# Designing a Nanobody Interface, One Mutation at a Time

The target is small, acid-soluble spore protein H from Bacillales, shown as a sequence that may be only one domain of the protein.

Target, numbered from its first residue: MMNIQRAQEIAASPVLADVLCNGVPIYIQHVDESKGTARIYSLDEPENEQEVALADLIEQESRQIILPVNNYGTTDTI

Starting nanobody, also numbered sequentially from its first residue: QVQLQESGGGLVMTGGSLRLSCAVSGRTSGIFAVAWFRQAPGKEREFVSGMKWGNGYTYSADSVKDRFTISRDKTKNTVYLQMNSLKPEDTAVYYCAAMELGYNVNVYNIEDYDYWGQGTQVTVSS

This is the structural model for those sequences.
């Protein structure tokens, strides 16, 4: 369960943190403090913006080894 | 898959102002950040100012943070660098660059930028 302070730190950070929502890597666009939610994009479908509860967000440690690189593709295919 | 075109460079007197533009086209949905870098003659290319594409948070090098402002026009997919109080040491080729979403990518790290414009010359004369 991600708390509000950590979500805000991630949203403001120059580094893209490794965060999952339902097993999908996502980017935190904005945190709504009053609702305890965040607007997010999936890294694989960045046009799919949605609002989710902070409780559904999980920050990972050492996760690059586990996550399939195929979700990003190569620079040649995008 | 992303193309960057800079414009707005030129010759300006010390104390003057310029606004650089970077038109961003192509598949922008996978972009994490866009930034300006510069390279003076005989020097390494250095970070000037950058912006996270999705939420607009901005970051600037200490040497320019009081004088340069990065901004974006979402309707035109254009990023601007407003340069005020220009000094001769600001003379450089200014490059617009974009970085894709990726694990642990960092707005400050030149090595994380995947796409580069051709550069626009800024010359500040005394």
């Amino acid at each position: 369960m991600m708390n509000i302070q950590r979500a805000q730190e991630i949203a403001a950070s120059p580094v893209l943190a490794d965060v999952l929502c339902n097993g999908v890597p996502i980017y935190i666009q904005h945190v709504d403090e009053s609702k305890g939610t965040a607007r997010i994009y999936s890294l694989d479908e960045p046009e799919n913006e949605q609002e989710v509860a902070l409780a559904d967000l999980i920050e990972q440690e050492s996760r690059q080894i586990i996550l399939p690189v195929n979700n990003y593709g190569t620079t040649d295919t995008i | 898959q992303v193309q960057l075109q800079e414009s707005g460079g030129g010759l300006v007197m010390t104390g003057g102002s310029l606004r650089l533009s970077c038109a961003v086209s192509g598949r922008t949905s996978g972009i994490f950040a866009v930034a300006w870098f510069r390279q003076a003659p005989g020097k390494e290319r250095e970070f000037v100012s950058g912006m996270k594409w999705g939420n607009g948070y901005t970051y600037s090098a200490d040497s320019v943070k009081d004088r340069f402002t990065i901004s974006r026009d979402k309707t035109k997919n254009t990023v601007y660098l407003q340069m005020n109080s220009l000094k001769p040491e600001d003379t450089a080729v200014y490059y617009c660059a974009a970085m894709e979403l990726g694990y642990n990518v960092n707005v400050y790290n030149i090595e994380d930028y995947d796409y580069w414009g051709q550069g626009t010359q800024v010359t500040v004369s005394s």

Every structure and every outcome described here is computed from modelled interfaces; none is measured by experiment.

## 1. Gly30Phe/Gly102Ser/Asn106Asp

The first candidate changes three binder residues. Gly30, in CDR1, makes only slight contact with the target's Pro46. Gly102, in CDR3, just grazes the target's Leu16, while Asn106, further along the same loop, packs against Val15.

The way I see it, Gly30Phe/Gly102Ser/Asn106Asp is a predicted gain for binding, and a plain one. All three mutations are carried forward into the template.

In the model, Phe30 now packs against Asp44 and Pro46. Ser102 adds little, and Asp106 stays on Val15. Elsewhere, binder Leu101 gains packing on Pro46, while Lys52 gives up its packing on Tyr27. A likely contributor is the new aromatic surface beside Pro46, but the three mutations are not separated here.

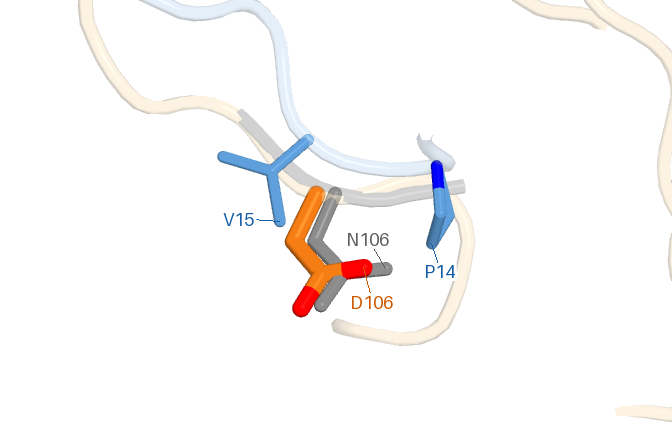
Asn106Asp near target residues Pro14 and Val15, with the old side chain in gray, the new one in orange and the target in blue. Dashes in these pictures mark polar contacts in a single prediction; the discussion ignores those that don't recur across predictions.

## 2. Phe30Lys/Glu100Tyr/Asp106Asn

This candidate revisits two of the positions just changed. The template's Phe30 packs on the target's Asp44 and Pro46, and Asp106 packs on Val15. Glu100, in CDR3, has no steady contact with the target.

With Phe30Lys/Glu100Tyr/Asp106Asn installed, the binder is predicted to prove inferior to the template, which stays unchanged.

Lys30 forms a salt bridge with Asp44, a sensible pairing of opposite charges, but its packing on Pro46 is gone. Tyr100 still finds no steady partner, and Asn106 keeps its place on Val15. Lys52 regains packing on Tyr27, whereas the backbone hydrogen bond from Gly54 to Gln29 disappears. Perhaps the salt bridge does not repay the lost hydrophobic contact, though three mutations share the result.

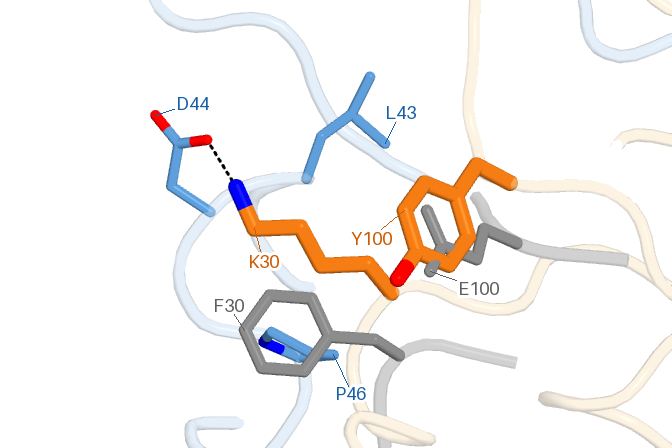
Phe30Lys and Glu100Tyr, with target residues Leu43, Asp44 and Pro46.

## 3. Lys52Leu

Lys52 sits in CDR2. In the template its side chain hydrogen-bonds to the backbone of the target's Ala11 and Ser13. The mutation replaces this long, charged side chain with a shorter, hydrophobic one.

If Lys52Leu is applied to the binder, predicted binding goes down, and by a large margin. The template keeps Lys52.

The model offers no trustworthy placement for Leu52, so there are no new contacts to interpret. Leucine's side chain cannot form hydrogen bonds, which may matter in this template, but the prediction does not prove that this is the cause.

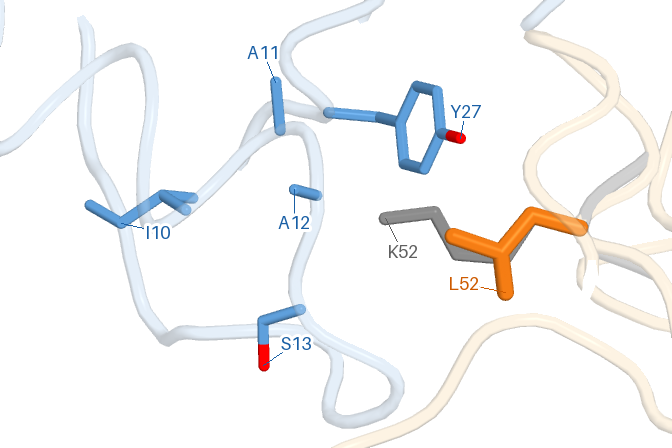
Lys52Leu, with the variant laid onto the earlier design's pose, near target residues Ile10, Ala11, Ala12, Ser13 and Tyr27.

## 4. Val105Ala/Tyr108Glu

Both mutations fall in CDR3. Val105 pairs backbone to backbone with the target's Leu16, and Tyr108 packs its aromatic ring on Pro14.

Relative to the template, Val105Ala/Tyr108Glu makes the nanobody a poorer predicted binder of the target. Neither mutation is kept.

Ala105 retains the backbone pairing with Leu16, as a change of side chain can allow. Glu108, however, keeps only a marginal contact with Pro14, even as Lys52 picks up packing on Tyr27. The likelier weakness is the exchange of an aromatic ring for a charged group beside proline, but the smaller side chain at 105 could also contribute.

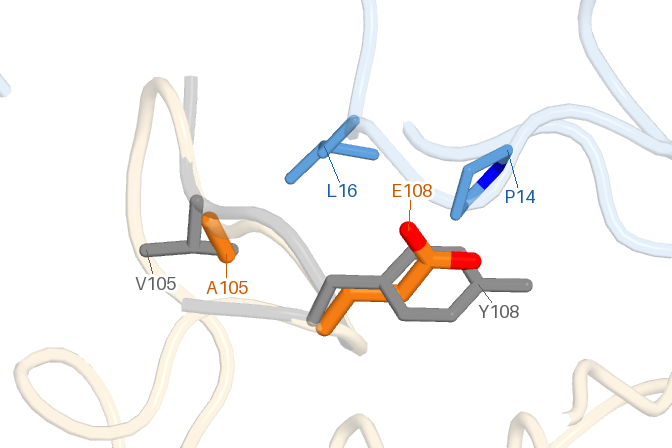
Val105Ala and Tyr108Glu, with target residues Pro14 and Leu16.

## 5. Lys52Phe/Leu101Val

Here position 52 receives an aromatic residue, and Leu101 in CDR3 is shortened to valine. In the template, the Lys52 side chain hydrogen-bonds to the backbone of Ala11 and Ser13, while Leu101 packs on Pro46.

In the Lys52Phe/Leu101Val variant, recognition of the target is predicted to be much poorer. The template is unchanged.

Neither new side chain can be placed reliably, so the contacts cannot say which mutation does the harm. Phenylalanine cannot replace lysine's side-chain hydrogen bonds, and valine offers less hydrophobic surface than leucine; either could plausibly contribute.

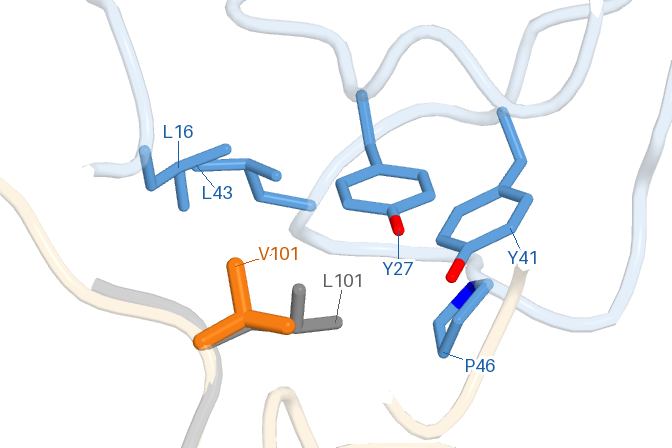
Leu101Val, with the variant laid onto the earlier design's pose, near target residues Leu16, Tyr27, Tyr41, Leu43 and Pro46.

## 6. Asn104Gly

Asn104 lies in CDR3 and pairs with the target's Leu16 through its backbone. Changing it to glycine removes the side chain altogether while leaving a backbone that could still pair.

Once Asn104Gly is made, the interaction with the target is predicted to be preserved, about as strong as in the template. The mutation is not carried forward, so Asn104 remains.

Gly104 keeps the backbone pairing with Leu16, although the backbone hydrogen bond from Gly54 to Gln29 is lost. The near-unchanged result fits a position that contributes mainly through its backbone.

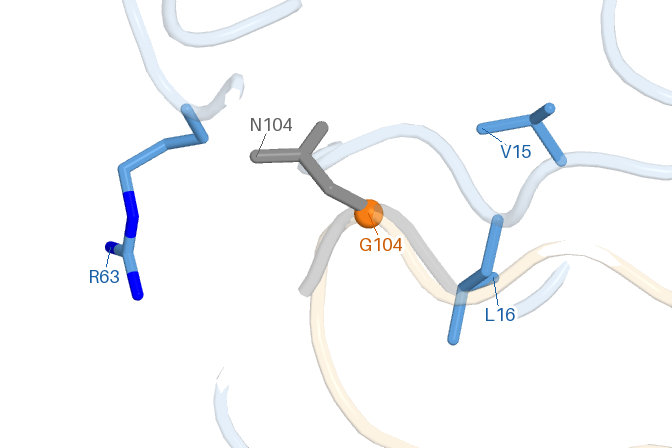
Asn104Gly, with the old binder laid onto the new pose, near target residues Val15, Leu16 and Arg63.

## 7. Phe30Gln

This single mutation returns to CDR1, where Phe30 packs on the target's Asp44 and Pro46. Glutamine is polar but uncharged, and it has no aromatic ring.

The way I see it, Phe30Gln is a predicted loss for binding. Phe30 stays in the template.

Gln30 does not settle into a dependable position in the model. The probable reason is the loss of hydrophobic, aromatic surface beside Pro46. Because nothing else changes, the drop belongs to this substitution.

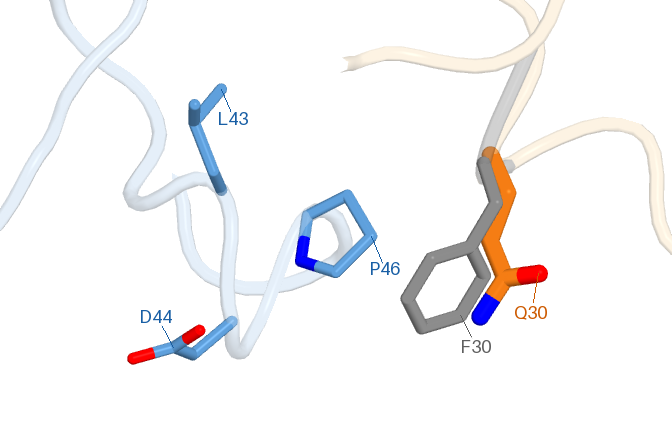
Phe30Gln, with target residues Leu43, Asp44 and Pro46.

## 8. Tyr59Asp

Tyr59, in CDR2, does two jobs in the template. Its side chain hydrogen-bonds to the backbone of the target's Ala12 and Ser13, and it also packs on Ser13 and Pro14. Aspartate is smaller and negatively charged.

With Tyr59Asp installed, the binder is predicted to prove far inferior to the template. Tyr59 is retained.

There is no reliable view of how Asp59 would sit. The likely cost is the tyrosine's broad aromatic surface, which aspartate cannot supply. As this mutation is made alone, the large predicted loss can be assigned to position 59.

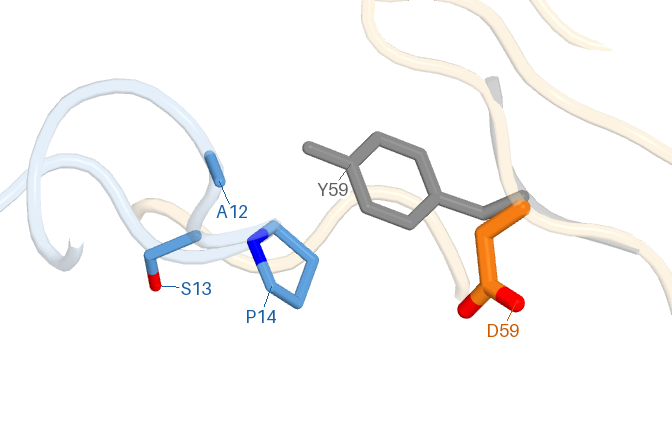
Tyr59Asp, with the variant laid onto the earlier design's pose, near target residues Ala12, Ser13 and Pro14.

## 9. Phe32Tyr/Val105Glu

Phe32, in CDR1, packs on the target's Leu16 and Tyr27. Val105, in CDR3, pairs through its backbone with the same Leu16. One mutation adds a hydroxyl group to an aromatic ring; the other introduces a negative charge.

If Phe32Tyr/Val105Glu is applied to the binder, predicted binding goes down. The template remains as it was.

The model fixes neither replacement with confidence. A charge placed near hydrophobic Leu16 is a reasonable suspect, but the tyrosine cannot be cleared, because the two mutations are tested together.

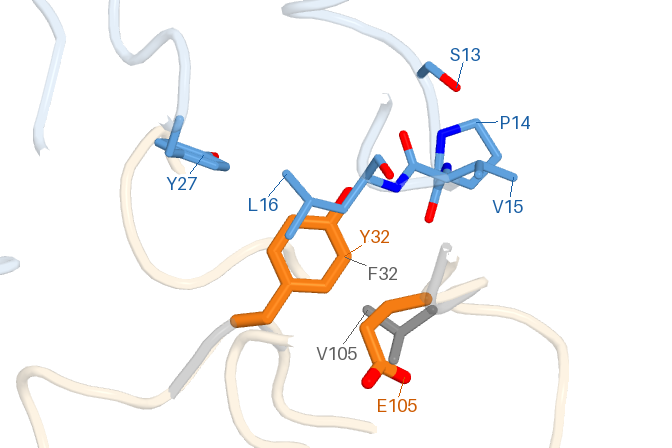
Phe32Tyr and Val105Glu, with the variant laid onto the earlier design's pose, near target residues Ser13, Pro14, Val15, Leu16 and Tyr27.

## 10. Asp106Val/Val107Phe

These neighbors in CDR3 meet adjacent target residues. Asp106 packs on Val15. Val107 both packs on Pro14 and pairs with it backbone to backbone.

Relative to the template, Asp106Val/Val107Phe makes the nanobody a far poorer predicted binder of the target. Neither change is adopted.

No dependable arrangement emerges for Val106 or Phe107. Phenylalanine is much bulkier than valine and may not fit where Val107 sits. That remains an inference, and the pair leaves the share of each mutation unknown.

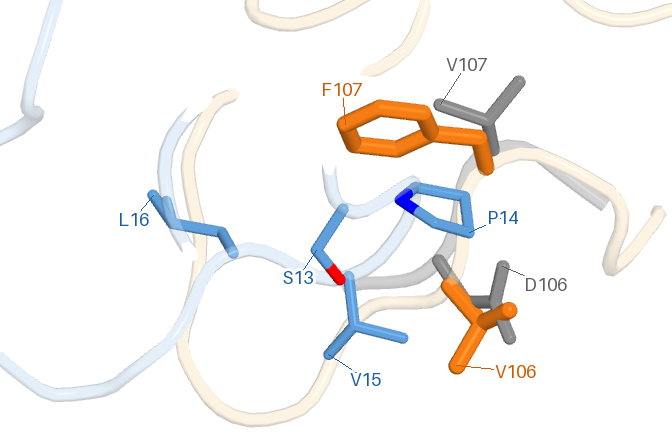
Asp106Val and Val107Phe, with the variant laid onto the earlier design's pose, near target residues Ser13, Pro14, Val15 and Leu16.

## 11. Tyr103Asp/Val107Leu

Position 107 is tested again, now with leucine, alongside a change at Tyr103 in CDR3. Tyr103 packs on the target's Asp18 and Pro25; Val107 packs on Pro14 and pairs with its backbone.

In the Tyr103Asp/Val107Leu variant, recognition of the target is predicted to be much poorer. Both template residues stay.

The new side chains lack a credible modelled position. Asp103 would bring a negative charge toward the target's Asp18, so repulsion between like charges is a plausible factor. Leu107 may also contribute, and this candidate cannot divide the loss between them.

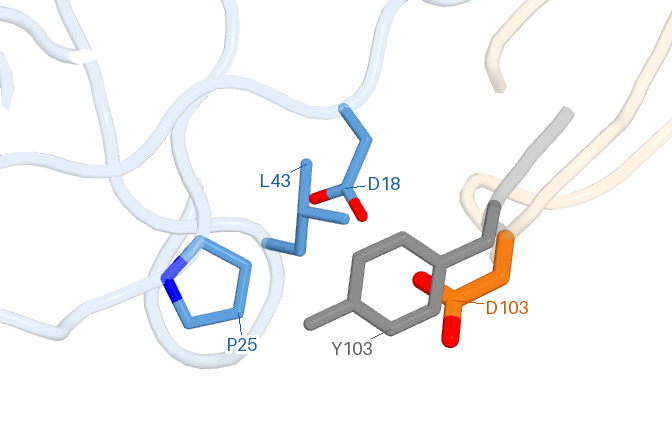
Tyr103Asp, with the variant laid onto the earlier design's pose, near target residues Asp18, Pro25 and Leu43.

## 12. Lys52Gln/Gly54Trp/Val105Ile

Two mutations fall in CDR2 and one in CDR3. The Lys52 side chain hydrogen-bonds to the backbone of Ala11 and Ser13, Gly54 offers a backbone hydrogen bond to Gln29, and Val105 pairs through its backbone with Leu16.

Once Lys52Gln/Gly54Trp/Val105Ile is made, the interaction with the target is predicted to be severely undermined. The template does not change.

The model gives no firm placement for any of the three replacements. Tryptophan is a very large substitute for glycine, so crowding at position 54 is one possibility, but the other two mutations are equally untested on their own here.

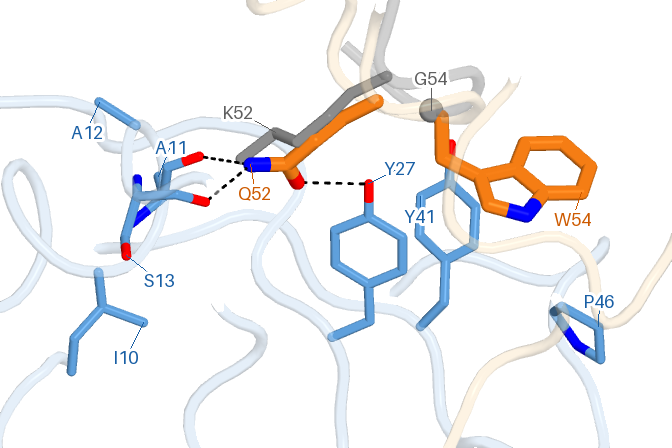
Lys52Gln and Gly54Trp, with target residues Ile10, Ala11, Ala12, Ser13, Tyr27, Tyr41 and Pro46.

## 13. Lys52Leu/Asn104Gly

This candidate combines two mutations already seen singly. In the template, the Lys52 side chain hydrogen-bonds to the backbone of Ala11 and Ser13, and Asn104 pairs through its backbone with Leu16.

The way I see it, Lys52Leu/Asn104Gly is a predicted gain for binding, and a plain one. Both mutations enter the template.

Leu52 makes only light contact with Ala11, Ala12, Ser13 and Tyr27, while Gly104 keeps the pairing with Leu16. Phe32 gains packing on Pro14, Leu101 on Tyr27 and Tyr103 on Ala17; Tyr59 loses its packing on Ser13. Alone, Lys52Leu is predicted to be far worse and Asn104Gly about neutral, so the benefit belongs to the combination. The contacts do not explain why the two cooperate.

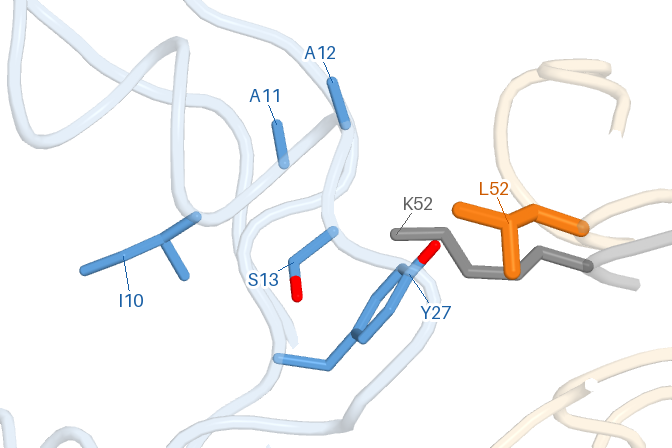
Lys52Leu, with target residues Ile10, Ala11, Ala12, Ser13 and Tyr27.

## 14. Ser29Asp/Tyr103Gly

In the updated template, Ser29 of CDR1 packs on the target's Pro46 and Glu47 and hydrogen-bonds to Glu47. Tyr103 has a broad set of contacts: it packs on Leu16, Ala17, Asp18, Pro25 and Leu43, hydrogen-bonds to Asp18, and its side chain also hydrogen-bonds to the backbone of Val19 and Ile26.

With Ser29Asp/Tyr103Gly installed, the binder is predicted to prove far inferior to the template. Neither mutation is retained.

Neither altered residue has a pose worth interpreting. Asp29 would set a negative charge near the target's Glu47, a likely source of repulsion. How much Gly103 adds to the loss is unresolved.

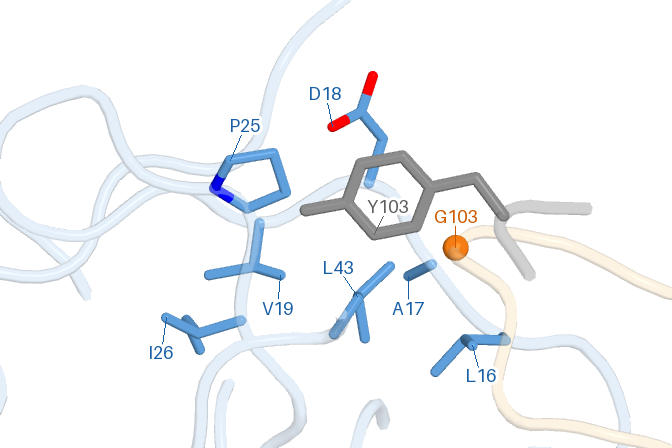
Tyr103Gly, with the variant laid onto the earlier design's pose, near target residues Leu16, Ala17, Asp18, Val19, Pro25, Ile26 and Leu43.

## 15. Tyr57Ala/Tyr59Arg/Gly104Asn

Two CDR2 tyrosines change, and position 104 reverts to asparagine. Tyr57 packs on the target's Ala12. The Tyr59 side chain hydrogen-bonds to the backbone of Ala12 and Ser13, and the residue packs on Pro14. Gly104 pairs through its backbone with Leu16.

If Tyr57Ala/Tyr59Arg/Gly104Asn is applied to the binder, predicted binding goes down sharply. The template keeps both tyrosines and Gly104.

The replacements cannot be located with confidence. Losing two aromatic side chains probably hurts, but the reversion also restores Asn104 beside Leu52, a pairing that fares badly in candidate 3. The three effects cannot be separated.

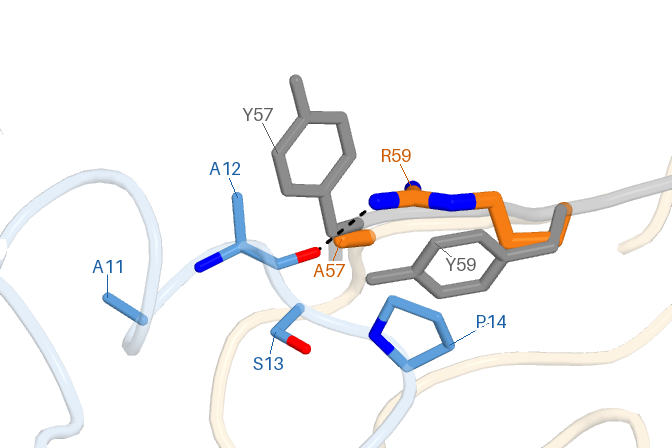
Tyr57Ala and Tyr59Arg, with target residues Ala11, Ala12, Ser13 and Pro14.

## 16. Tyr103Val

Position 103 is now changed alone. The template's Tyr103 has the wide network described in candidate 14, including packing on five target residues and hydrogen bonds to Asp18, Val19 and Ile26. Valine is smaller and hydrophobic, with no side-chain hydrogen bonding.

Relative to the template, Tyr103Val makes the nanobody a far better predicted binder of the target. The mutation is carried forward.

Val103 packs only on Asp18, so the visible contacts shrink while the predicted outcome improves greatly. The contacts do not explain this gain, which is a useful warning against judging a residue by how many neighbors it touches.

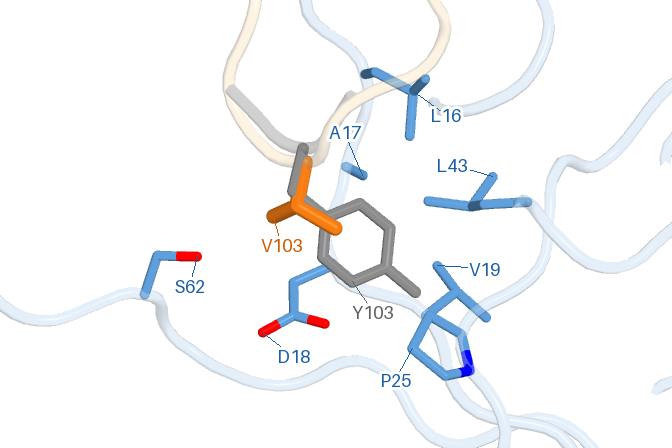
Tyr103Val, with target residues Leu16, Ala17, Asp18, Val19, Pro25, Leu43 and Ser62.

## The final design

The last candidate is the overall best, and it is predicted to be far better than the starting nanobody. It carries Gly30Phe, Lys52Leu, Gly102Ser, Tyr103Val, Asn104Gly and Asn106Asp.

Final nanobody: QVQLQESGGGLVMTGGSLRLSCAVSGRTSFIFAVAWFRQAPGKEREFVSGMLWGNGYTYSADSVKDRFTISRDKTKNTVYLQMNSLKPEDTAVYYCAAMELSVGVDVYNIEDYDYWGQGTQVTVSS

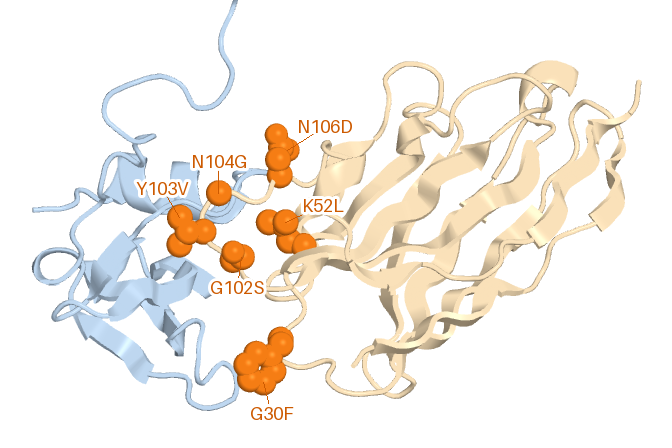
The whole final complex, with the target in pale blue, the binder in pale orange and the side chains that differ from the start as orange spheres.

## What this target wants from a binder

The predictions favor a binder that covers three neighboring patches of the target: residues 11 to 18, the strand around Tyr27 to Gln29, and the loop from Leu43 to Glu47.

On the last patch, position 30 favors phenylalanine. Glutamine alone is predicted to be worse, and lysine also does worse in company, despite its salt bridge with Asp44. Leu101 adds hydrophobic packing nearby. Ser29 hydrogen-bonds to Glu47, and adding a negative charge there looks unwise, though aspartate is tested only alongside another mutation.

Against residues 11 to 14, Tyr59 is the clearest requirement: aspartate alone brings a large predicted loss. Tyr57 and Tyr108 also seem worth keeping, with less certainty, since their replacements are tested only in combinations.

Along CDR3, positions 104, 105 and 107 pair with the target through their backbones. Valine is the safer choice at 105 and 107, where every alternative tried belongs to a losing combination. Asp106 accompanies the first gain, but its own contribution is never isolated.

Two positions call for particular care. Leucine at 52 is favored only with glycine at 104; beside asparagine it is predicted to do badly. At 103, valine is strongly favored over tyrosine, whereas aspartate and glycine appear only in losing combinations. The broader lesson is to retest a mutation when its surroundings change, and to treat a contact list as a clue rather than a verdict.